Q: The target is a BrnT family toxin from Acidobacteriota, and the binder is an antibody Fv with a heavy and a light chain, each numbered sequentially.
Target sequence: MFDWDRSNLRKIRAHRIKREEVEQALFNDPIPVYEQDVEGERRYVYYGETYAGRLLAVIVTERGDNIRVVTAYDLDAGQRRDYFERRAQGE
Starting binder, and so the first template: VH: EVQLQQSGAELVKPGSSVKISCKTSGDTFTFYQINWVKQSHGKSLEWIGNILPDSGDTRYNQKFKGKATLTVDKSSSTAYIQLNSLTSEDSAVYYCARTRLKLTSRLIGIVDYWGQGTTLTVSS VL: DIVMTQSPASLSASVGDTVTITCRASEFIEKFLTWYQQKQGGSPQLLVYAASNLADAVPSRFSGSGSGTQFSLKINRLQPEDFGTYYCQHQSPGRLAFGGGTKLEIK

Predicted starting complex, target first:
Amino acid sequence: MFDWDRSNLRKIRAHRIKREEVEQALFNDPIPVYEQDVEGERRYVYYGETYAGRLLAVIVTERGDNIRVVTAYDLDAGQRRDYFERRAQGE
Amino acid sequence: EVQLQQSGAELVKPGSSVKISCKTSGDTFTFYQINWVKQSHGKSLEWIGNILPDSGDTRYNQKFKGKATLTVDKSSSTAYIQLNSLTSEDSAVYYCARTRLKLTSRLIGIVDYWGQGTTLTVSS
Amino acid sequence: DIVMTQSPASLSASVGDTVTITCRASEFIEKFLTWYQQKQGGSPQLLVYAASNLADAVPSRFSGSGSGTQFSLKINRLQPEDFGTYYCQHQSPGRLAFGGGTKLEIK
């Protein structure tokens, strides 16, 4: 399911984000925001909310049948506004 | 082969509590979310809540807060639902069901396997 | 909250018939709709996901279609094993939303 290793765990830890929070956000019906190609790898950017209400950007890519979290970070003020606007329109 | 095996039928008295188990096999327990669903005698399915097995983090349908408590035991790959202060309205079949995430062109949740169901009868 | 409305609530049909059942979402859900089959005495089983993708081992006589708020499940050349109850489902933030079910009975 999730492809966690020392590298991507270090990336999210630098933002003071636990893997559990990233997993919560991804299981909590996250909003797709955009896609990007980085060095031949298609990446998908989601905005998600943890069960405690923390708002995260989560960047993922495919690894076979697994999901690789590339990185995650807290939403800034503009991104939080975008999240709530999108949630209001899609609900 | 993936399998969700639930504990057997329960016949209990009003006011009591019951704990239903859902043992999983054939896949890694911590890779998916476990949902619990109530079905009252041919009625629609009602979602009770879910649990992330690795962290133990839970979410509940507001209707079932205080009624249901979801837990896991990672060492036995088993999820549990405890139902408290039972009344006849709690008589139903209870299912566990797992959600996996799949990333195709978009991230989707798929409820791919269900337990066989556990019949709870609360009678006075 | 998103409400899933199925119709008809019940349907009688004969082996060999073609039937269509429908599911309407109260809000736009794109194509994120799942169909389950529950045979008498059994648990729900995944039949179709993302409106039109058949789950493994599901016969091609089943087909799902629709997007937005209107969805259908079509069953061609009904077989004896197809009788039971069919549920649609959508996942909303914080919950699973199920339709009320369509009971498919032998005529």
Every structure and every verdict on binding here is computed by a model that judges predicted interfaces; none of it is measured. How would you classify the effect of heavy F31I/L107Y plus light G94S on predicted affinity: enhancing, neutral or detrimental?

A: Detrimental, by a wide margin in the prediction, so the template stays as it is. Heavy F31, in CDR-H1, only grazes the target's M1 and F27. Heavy L107, in CDR-H3, does more: it rests against the target's L26, P30 and Y46, and its backbone hydrogen-bonds to Y46. Light G94, in CDR-L3, has no lasting contact. The model finds no dependable placement for the new side chains. Tyrosine brings a polar hydroxyl to a largely greasy spot, which may hurt, but three substitutions arrive together and none can be singled out.

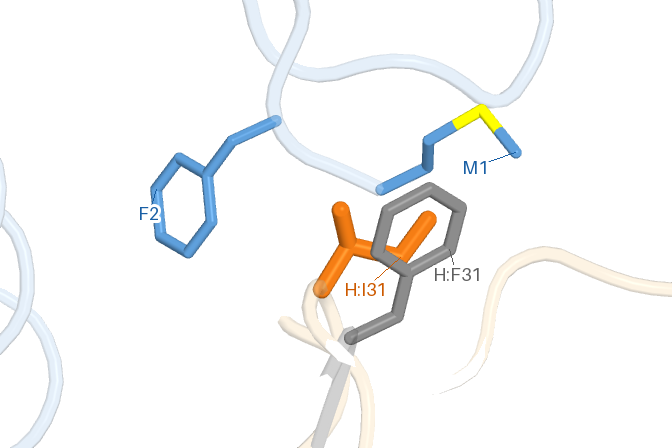
Close-up of heavy F31I with the target's M1 and F2; the old side chain is gray, the new one orange and the target's residues blue. Each close-up shows one of several predicted models, with close polar atoms joined by dashes; the text goes by what most predictions agree on, which may be fewer bonds.

Q: Next is heavy L101W alone, in CDR-H3. Is its effect on predicted affinity positive, negative or null?

A: Negative, and the predicted loss is large; L101 stays in the template. That leucine sits among the target's M1, F2, L26, F27 and I67, a cluster of hydrophobic side chains. Tryptophan is hydrophobic too, so greasiness alone doesn't secure the position. Its much greater bulk is the likelier problem, though that is an inference, since the model offers no trustworthy pose to inspect.

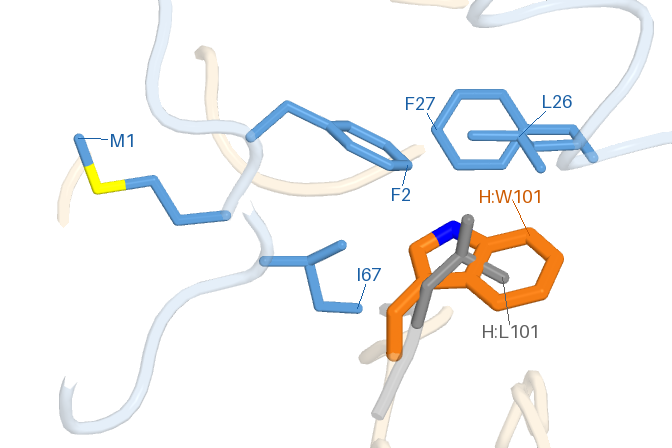
Close-up of heavy L101W with the target's M1, F2, L26, F27 and I67.

Q: Does a candidate with heavy D54E/L101R plus light S92R make a stronger predicted partner for the target than the template?

A: No, a much weaker one by prediction, and nothing is carried forward. Heavy D54, in CDR-H2, forms a salt bridge with the target's R19 but also sits near E23, which has the same charge. Glutamate keeps that negative charge. L101R puts a positive charge where leucine meets hydrophobic residues, a plausible source of trouble. Light S92, in CDR-L3, merely brushes the target's D29. With no reliable new pose and three substitutions at once, the blame can't be divided.

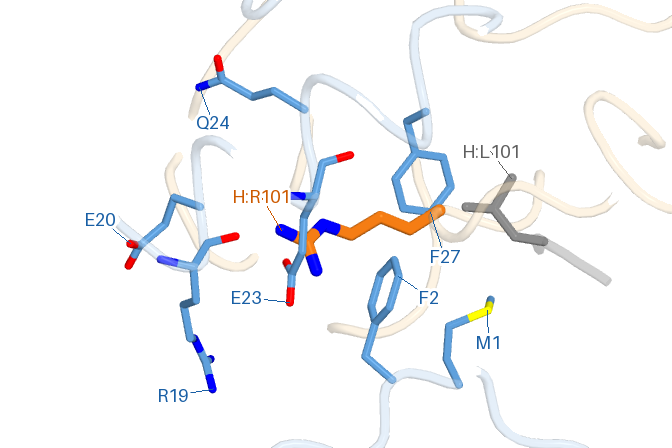
Close-up of heavy L101R, laid onto the earlier design's pose, with the target's M1, F2, R19, E20, E23, Q24 and F27.

Q: Take light S92K by itself. Does the binder bind the target better with it, as predicted?

A: Yes, better, so light K92 joins the template. The contacts don't really explain why. Serine skims the target's D29, and lysine skims G90 instead, with no salt bridge seen. Elsewhere, heavy T99 now touches the target's F27 and heavy L107 reaches I67, while heavy L103 lets go of V60 and T61. The predicted gain is clear; its cause is not.

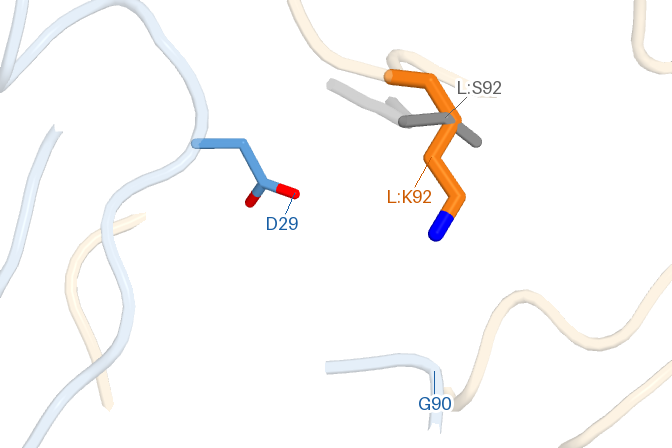
Close-up of light S92K with the target's D29 and G90.

Q: With K92 in place, does heavy D54I/R59Q/L101V make the predicted association less stable?

A: Yes, far less stable in the prediction, and the template is unchanged. D54I gives up the salt bridge to the target's R19. R59, also in CDR-H2, hydrogen-bonds to the target's N28 and lies against Y51; glutamine is shorter and uncharged. L101V keeps a hydrophobic side chain but a smaller one, which may fill the space around M1, F2, L26 and F27 less well. The model can't place the new side chains with confidence, so these remain three suspects rather than one culprit.

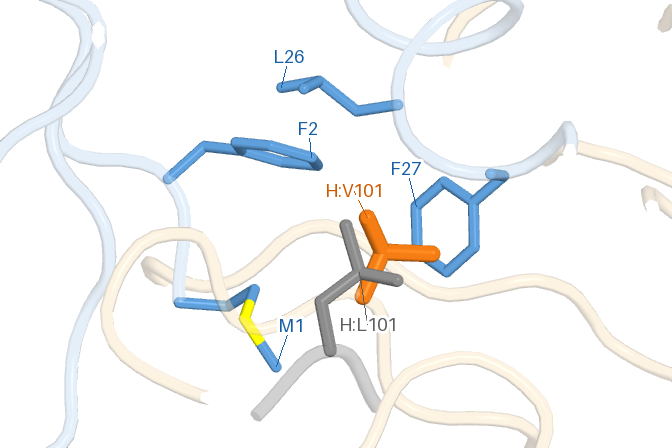
Close-up of heavy L101V, laid onto the earlier design's pose, with the target's M1, F2, L26 and F27.

Q: I only have budget for variants that improve predicted binding. Does heavy F31V/T99A/L107F qualify?

A: It doesn't; predicted binding falls sharply, and the template holds. F31 now lies against the target's M1 and F2, T99 in CDR-H3 touches F27, and L107 contacts L26, Y46 and I67 while its backbone bonds to Y46. Valine and alanine are both smaller than what they replace, so lost contact area is a reasonable guess. Phenylalanine is larger than leucine and may crowd its neighbors. No firm pose emerges, and the three effects can't be separated.

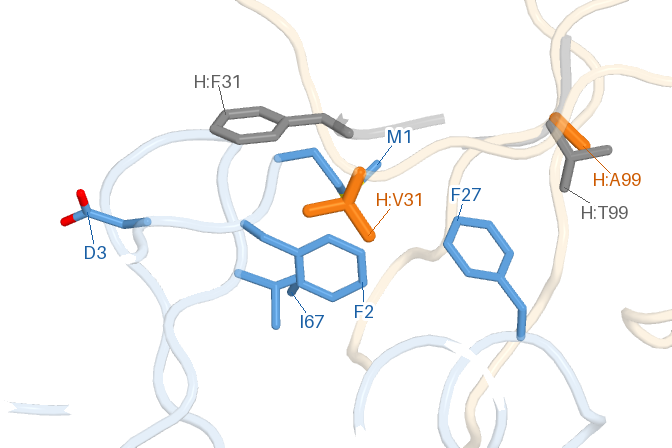
Close-up of heavy F31V and T99A, laid onto the earlier design's pose, with the target's M1, F2, D3, F27 and I67.

Q: How would you classify heavy D54S/D57S/L101I for predicted affinity?

A: Detrimental, a plain predicted loss, and none of the three is kept. This time the new contacts are visible. S54 trades the salt bridge with the target's R19 for a hydrogen bond to E23. S57, in CDR-H2, keeps D57's hydrogen bond to Q24 and its contact with Y51. I101 still touches F2, L26 and F27 and picks up I67, but loses M1. Heavy F31 also loses F2, and L107 loses I67. Isoleucine's different shape may disturb the packing, but this trio alone can't prove it.

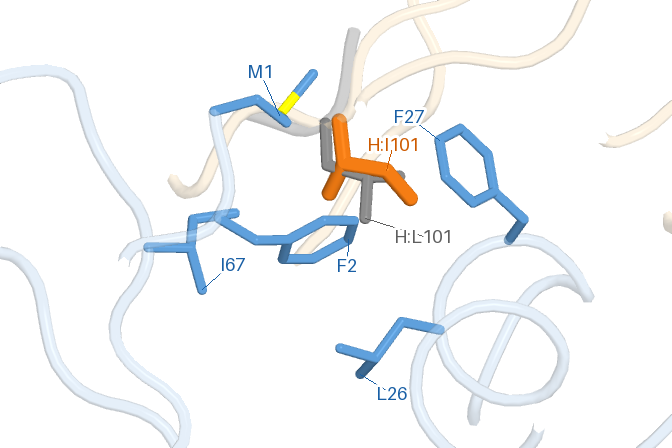
Close-up of heavy L101I with the target's M1, F2, L26, F27 and I67.

Q: And heavy F31M on its own: positive, negative or null for predicted affinity?

A: Null; the prediction is about the same, and the template keeps F31. Phenylalanine touches the target's M1 and F2, whereas methionine holds only M1. Both side chains are hydrophobic and fairly large, which may be why the swap is tolerated in this pose.

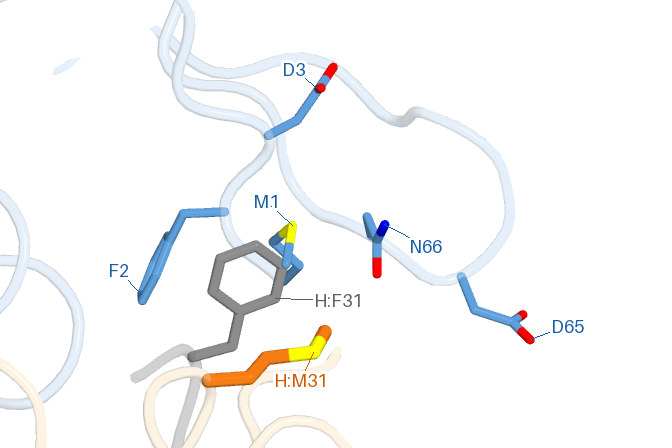
Close-up of heavy F31M with the target's M1, F2, D3, D65 and N66.

Q: Would heavy R106W, in CDR-H3, give the target a stronger predicted partner than the template?

A: No, a weaker one by prediction, so R106 remains. The arginine's side chain hydrogen-bonds to the backbone of the target's P30 and lies against P32. Tryptophan has neither contact and touches M1 instead. Losing that polar hold may contribute, but the whole binding pose changes, so the two interfaces can't be compared contact by contact.

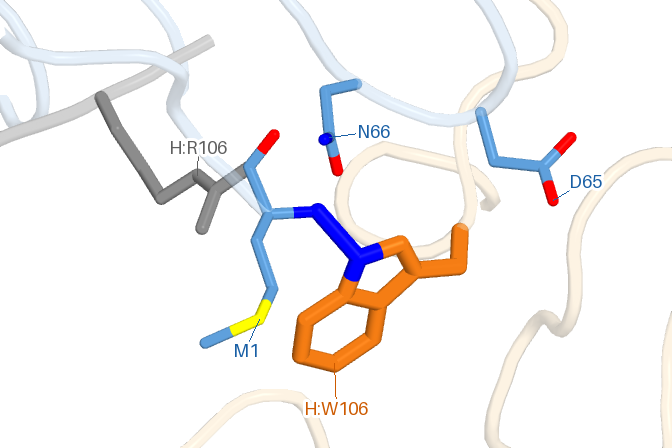
Close-up of heavy R106W with the target's M1, D65 and N66, the old binder laid onto the new pose.

Q: Is predicted binding better with heavy L101H as the only substitution?

A: No, much worse, and L101 stays in the template. Leucine is sitting against the target's M1, F2, L26 and F27. Histidine is more polar and suits such greasy surroundings poorly, which is the likely reason. The model gives no dependable pose to show where the ring would go.

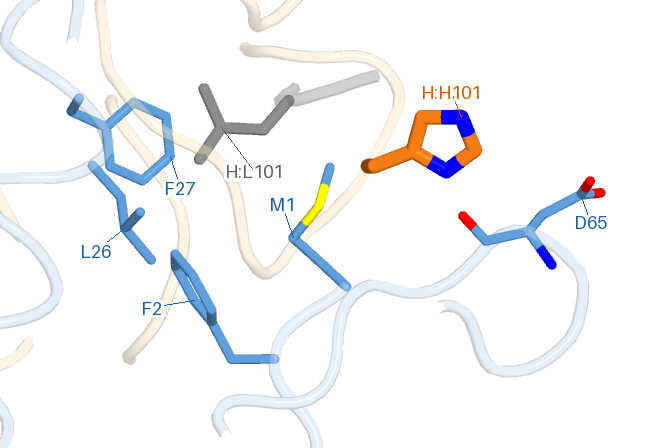
Close-up of heavy L101H, laid onto the earlier design's pose, with the target's M1, F2, L26, F27 and D65.

Q: Does heavy D54S/D57S/L107I make the predicted association less stable?

A: No, its predicted stability is about the same, so the template doesn't change. S54 again swaps the R19 salt bridge for a hydrogen bond to the target's E23, and S57 again keeps Q24 and Y51. I107 touches P30 and Y46 but gives up L26, I67 and the backbone hydrogen bond to Y46. Heavy F31 loses F2 as well. Isoleucine remains hydrophobic, which may soften the change. The two serines also appear in the weaker candidate with L101I, so suspicion there shifts toward L101I, without settling it.

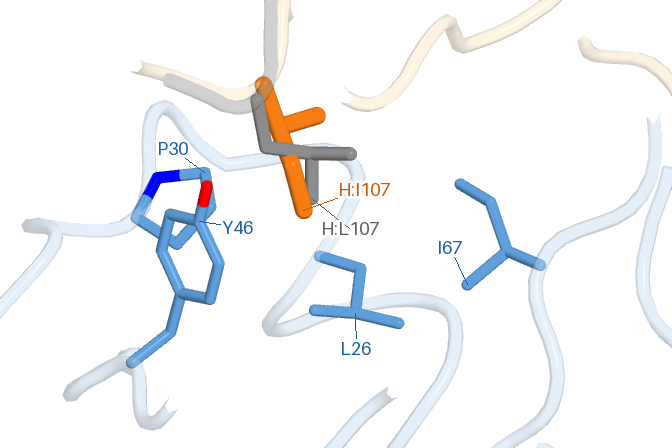
Close-up of heavy L107I with the target's L26, P30, Y46 and I67.

Q: Light P93R, in CDR-L3, is next. Does it qualify as an improvement in predicted binding?

A: It qualifies; predicted binding rises by a large margin, and R93 joins K92 in the template. Proline only rests against the target's D29. Arginine forms a salt bridge with E49, hydrogen-bonds to both the side chain and the backbone of N28, and lies along N28, D29 and R87. Its nearness to R87, which is also positive, is a likely cost. The attraction to E49 plausibly outweighs it, and this substitution stands alone, so the predicted gain belongs to it.

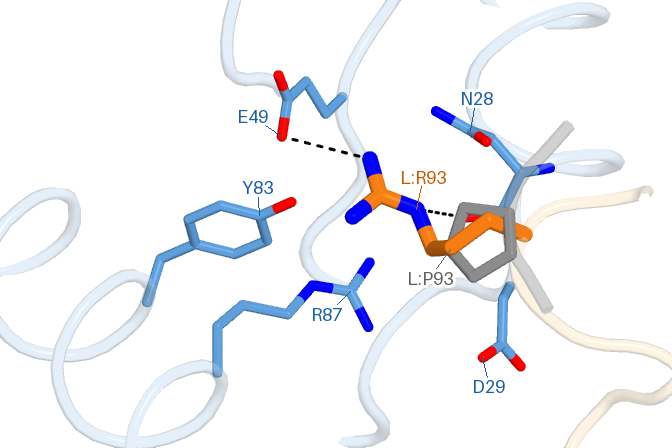
Close-up of light P93R with the target's N28, D29, E49, Y83 and R87.

Q: On that template, how would you classify heavy L52I/D54S/L107I for predicted affinity?

A: Enhancing, a clear predicted gain, and all three enter the template. I52, in CDR-H2, keeps leucine's contacts with the target's E23, Q24 and F27 and adds F2. S54 loses the salt bridge with R19, but it hydrogen-bonds to E23 and touches M1 and F2. I107 adds P30 while keeping Y46, I67 and the backbone hydrogen bond to Y46. In CDR-H1, the backbones of T28 and F29 now bond to those of F2 and D3, and T30 hydrogen-bonds to N66. Heavy T99 loses F27, and light R93 loses R87. Removing D54's negative charge from beside E23 may help, but the gain belongs to the set.

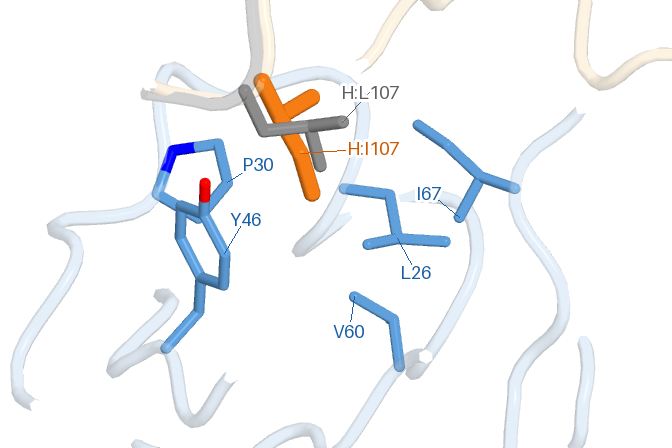
Close-up of heavy L107I with the target's L26, P30, Y46, V60 and I67.

Q: Is the effect of heavy F31Y on predicted affinity positive, negative or null?

A: Negative, a plain predicted loss, so F31 stays. In the current template F31 is far more engaged, touching the target's F2, W4, E23, L26, F27, I67 and V69. Tyrosine keeps only F2 and W4 from that group and adds M1. The new hydrogen bonds from T28, F29 and T30 disappear too. Tyrosine's extra hydroxyl is probably unwelcome in so hydrophobic a setting.

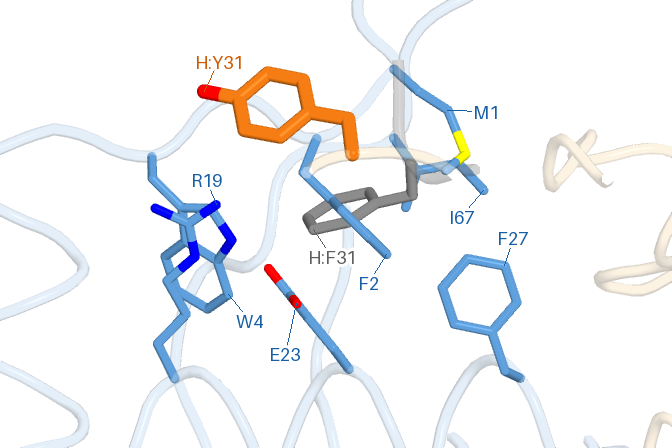
Close-up of heavy F31Y with the target's M1, F2, W4, R19, E23, F27 and I67.

Q: Does heavy D57S alone give the target a stronger predicted partner?

A: No, an equivalent one, and the template keeps D57. Serine preserves the hydrogen bond to the target's Q24 and the contact with Y51, and also lies against Q24. Heavy Q33 loses its hydrogen bond to Y51, and R106 loses the one to P30's backbone, yet the prediction barely registers it. A negative charge seems unnecessary at 57, since a small polar side chain does the same local job.

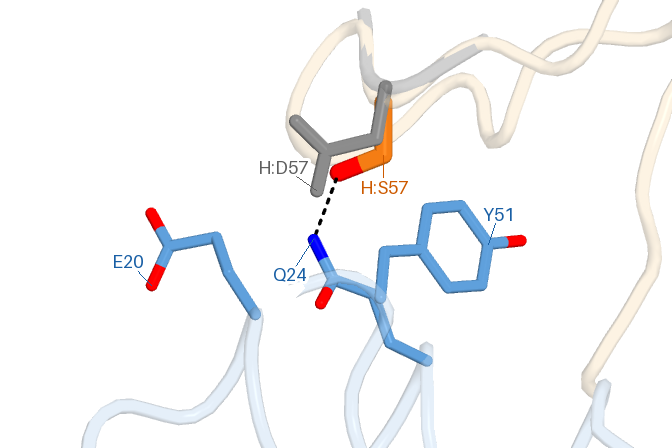
Close-up of heavy D57S with the target's E20, Q24 and Y51.

Q: Does the binder bind better, as predicted, with heavy S54G/L103R plus light R93E?

A: No, far worse, and nothing is carried forward. G54 loses S54's contacts with the target's M1, F2 and E23. R103, in CDR-H3, looks good on paper: it keeps leucine's contacts with Y44, Y46, E62 and I67 and adds a salt bridge to E62 and a hydrogen bond to Y44. E93 retains only the backbone hydrogen bond to D29 and loses the salt bridge with E49. Reversing the charge near E49 is a likely liability, but the trio doesn't isolate it. The backbone bonds from T28 and F29 also vanish.

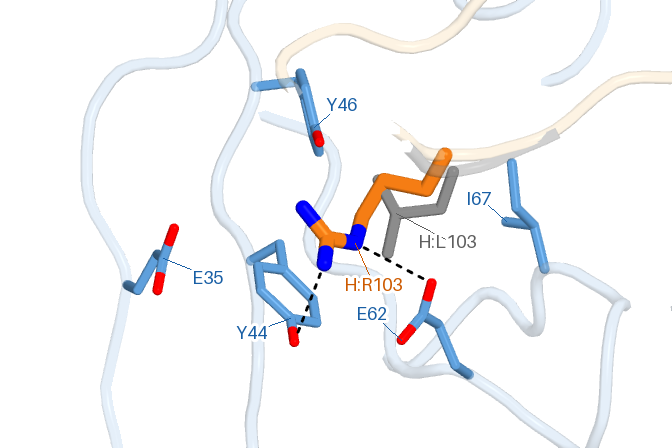
Close-up of heavy L103R with the target's E35, Y44, Y46, E62 and I67.

Q: Light R93G tests that position alone. Does it make the predicted association less stable?

A: Yes, less stable, so R93 stays in the template. Glycine keeps the backbone hydrogen bond to the target's D29, but the salt bridge with E49 and the packing against N28 and D29 go. On the heavy chain, T28, Y32 and I52 lose contacts with F2. The missing positive charge is the simplest explanation, and it agrees with the predicted gain from P93R.

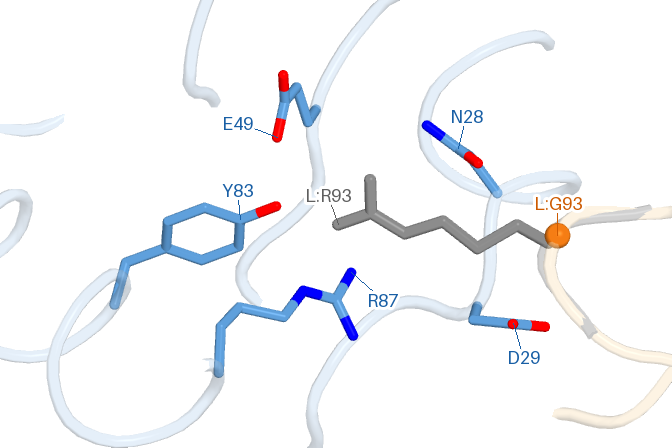
Close-up of light R93G with the target's N28, D29, E49, Y83 and R87.

Q: Does heavy T28W/Y32F/R100K qualify as an improvement in predicted binding?

A: It doesn't; predicted binding goes down, and the template stands. W28, in CDR-H1, has no lasting contact, and T28's backbone bond to the target's F2 is gone. F32 only skims F27, where Y32 touched F2. K100, in CDR-H3, keeps the salt bridge with D65 but loses arginine's hydrogen bonds to D65's backbone and to N66. Lysine can match the charge but has fewer groups for hydrogen bonding, a possible part of the loss. The three shares can't be separated.

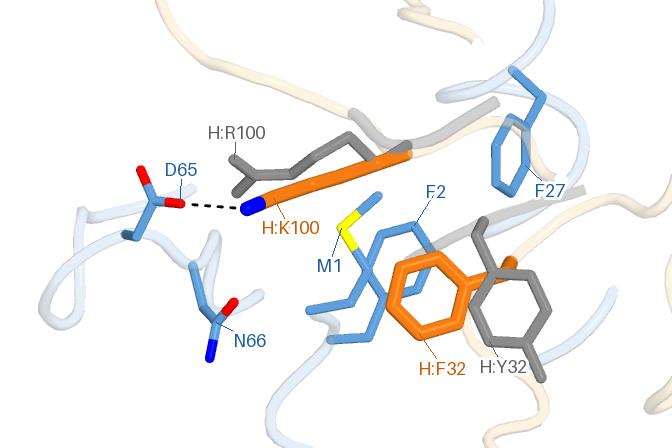
Close-up of heavy R100K and Y32F with the target's M1, F2, F27, D65 and N66.

Q: Which design is the best overall, then?

A: The template as it now stands, carrying heavy L52I/D54S/L107I and light S92K/P93R. It is predicted to bind far better than the starting binder.
Best design: VH: EVQLQQSGAELVKPGSSVKISCKTSGDTFTFYQINWVKQSHGKSLEWIGNIIPSSGDTRYNQKFKGKATLTVDKSSSTAYIQLNSLTSEDSAVYYCARTRLKLTSRIIGIVDYWGQGTTLTVSS VL: DIVMTQSPASLSASVGDTVTITCRASEFIEKFLTWYQQKQGGSPQLLVYAASNLADAVPSRFSGSGSGTQFSLKINRLQPEDFGTYYCQHQKRGRLAFGGGTKLEIK

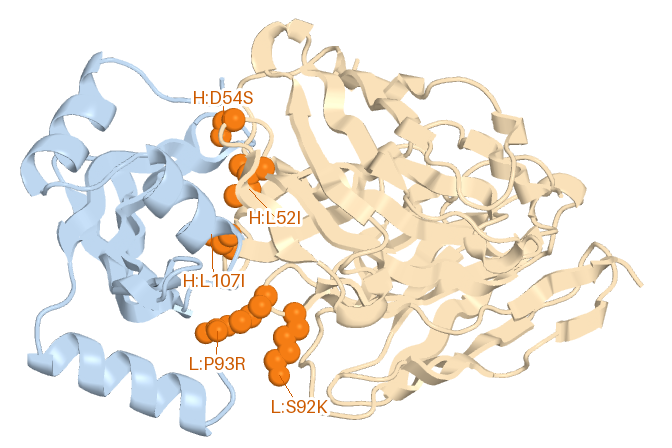
The whole final complex, with the target in pale blue, the binder in pale orange and the side chains that differ from the start as orange spheres.

Q: What does this target want from a binder?

A: The predictions favor a hydrophobic center on the heavy chain with polar and charged contacts around it. At heavy 101, keep leucine beside the target's L26 and F27. Tryptophan and histidine each cost a lot alone, and the candidates containing arginine, valine or isoleucine also lose, though those come with other changes. At heavy 31, keep phenylalanine: tyrosine costs affinity in the final pose, while methionine is neutral only in an earlier one. At 107, favor leucine or isoleucine near Y46; the candidates with tyrosine or phenylalanine do badly, but never as single changes.

On the light chain, the clearest lesson is a positive side chain at 93 to meet the target's E49. Arginine there helps greatly, glycine gives ground, and glutamate appears in a candidate that fails badly. Lysine at light 92 also helps, for reasons the contacts don't show.

Around the center, keep heavy R106 near P30 and P32, and preferably R100 near D65 and N66, though lysine at 100 is tested only in company. Position 57 accepts aspartate or serine. Serine at 54 and isoleucine at 52 belong to a winning set, so their separate worth is unknown. Above all, avoid judging a substitution by one attractive new contact: R103 gains a salt bridge with E62, and its candidate is still predicted to bind far worse.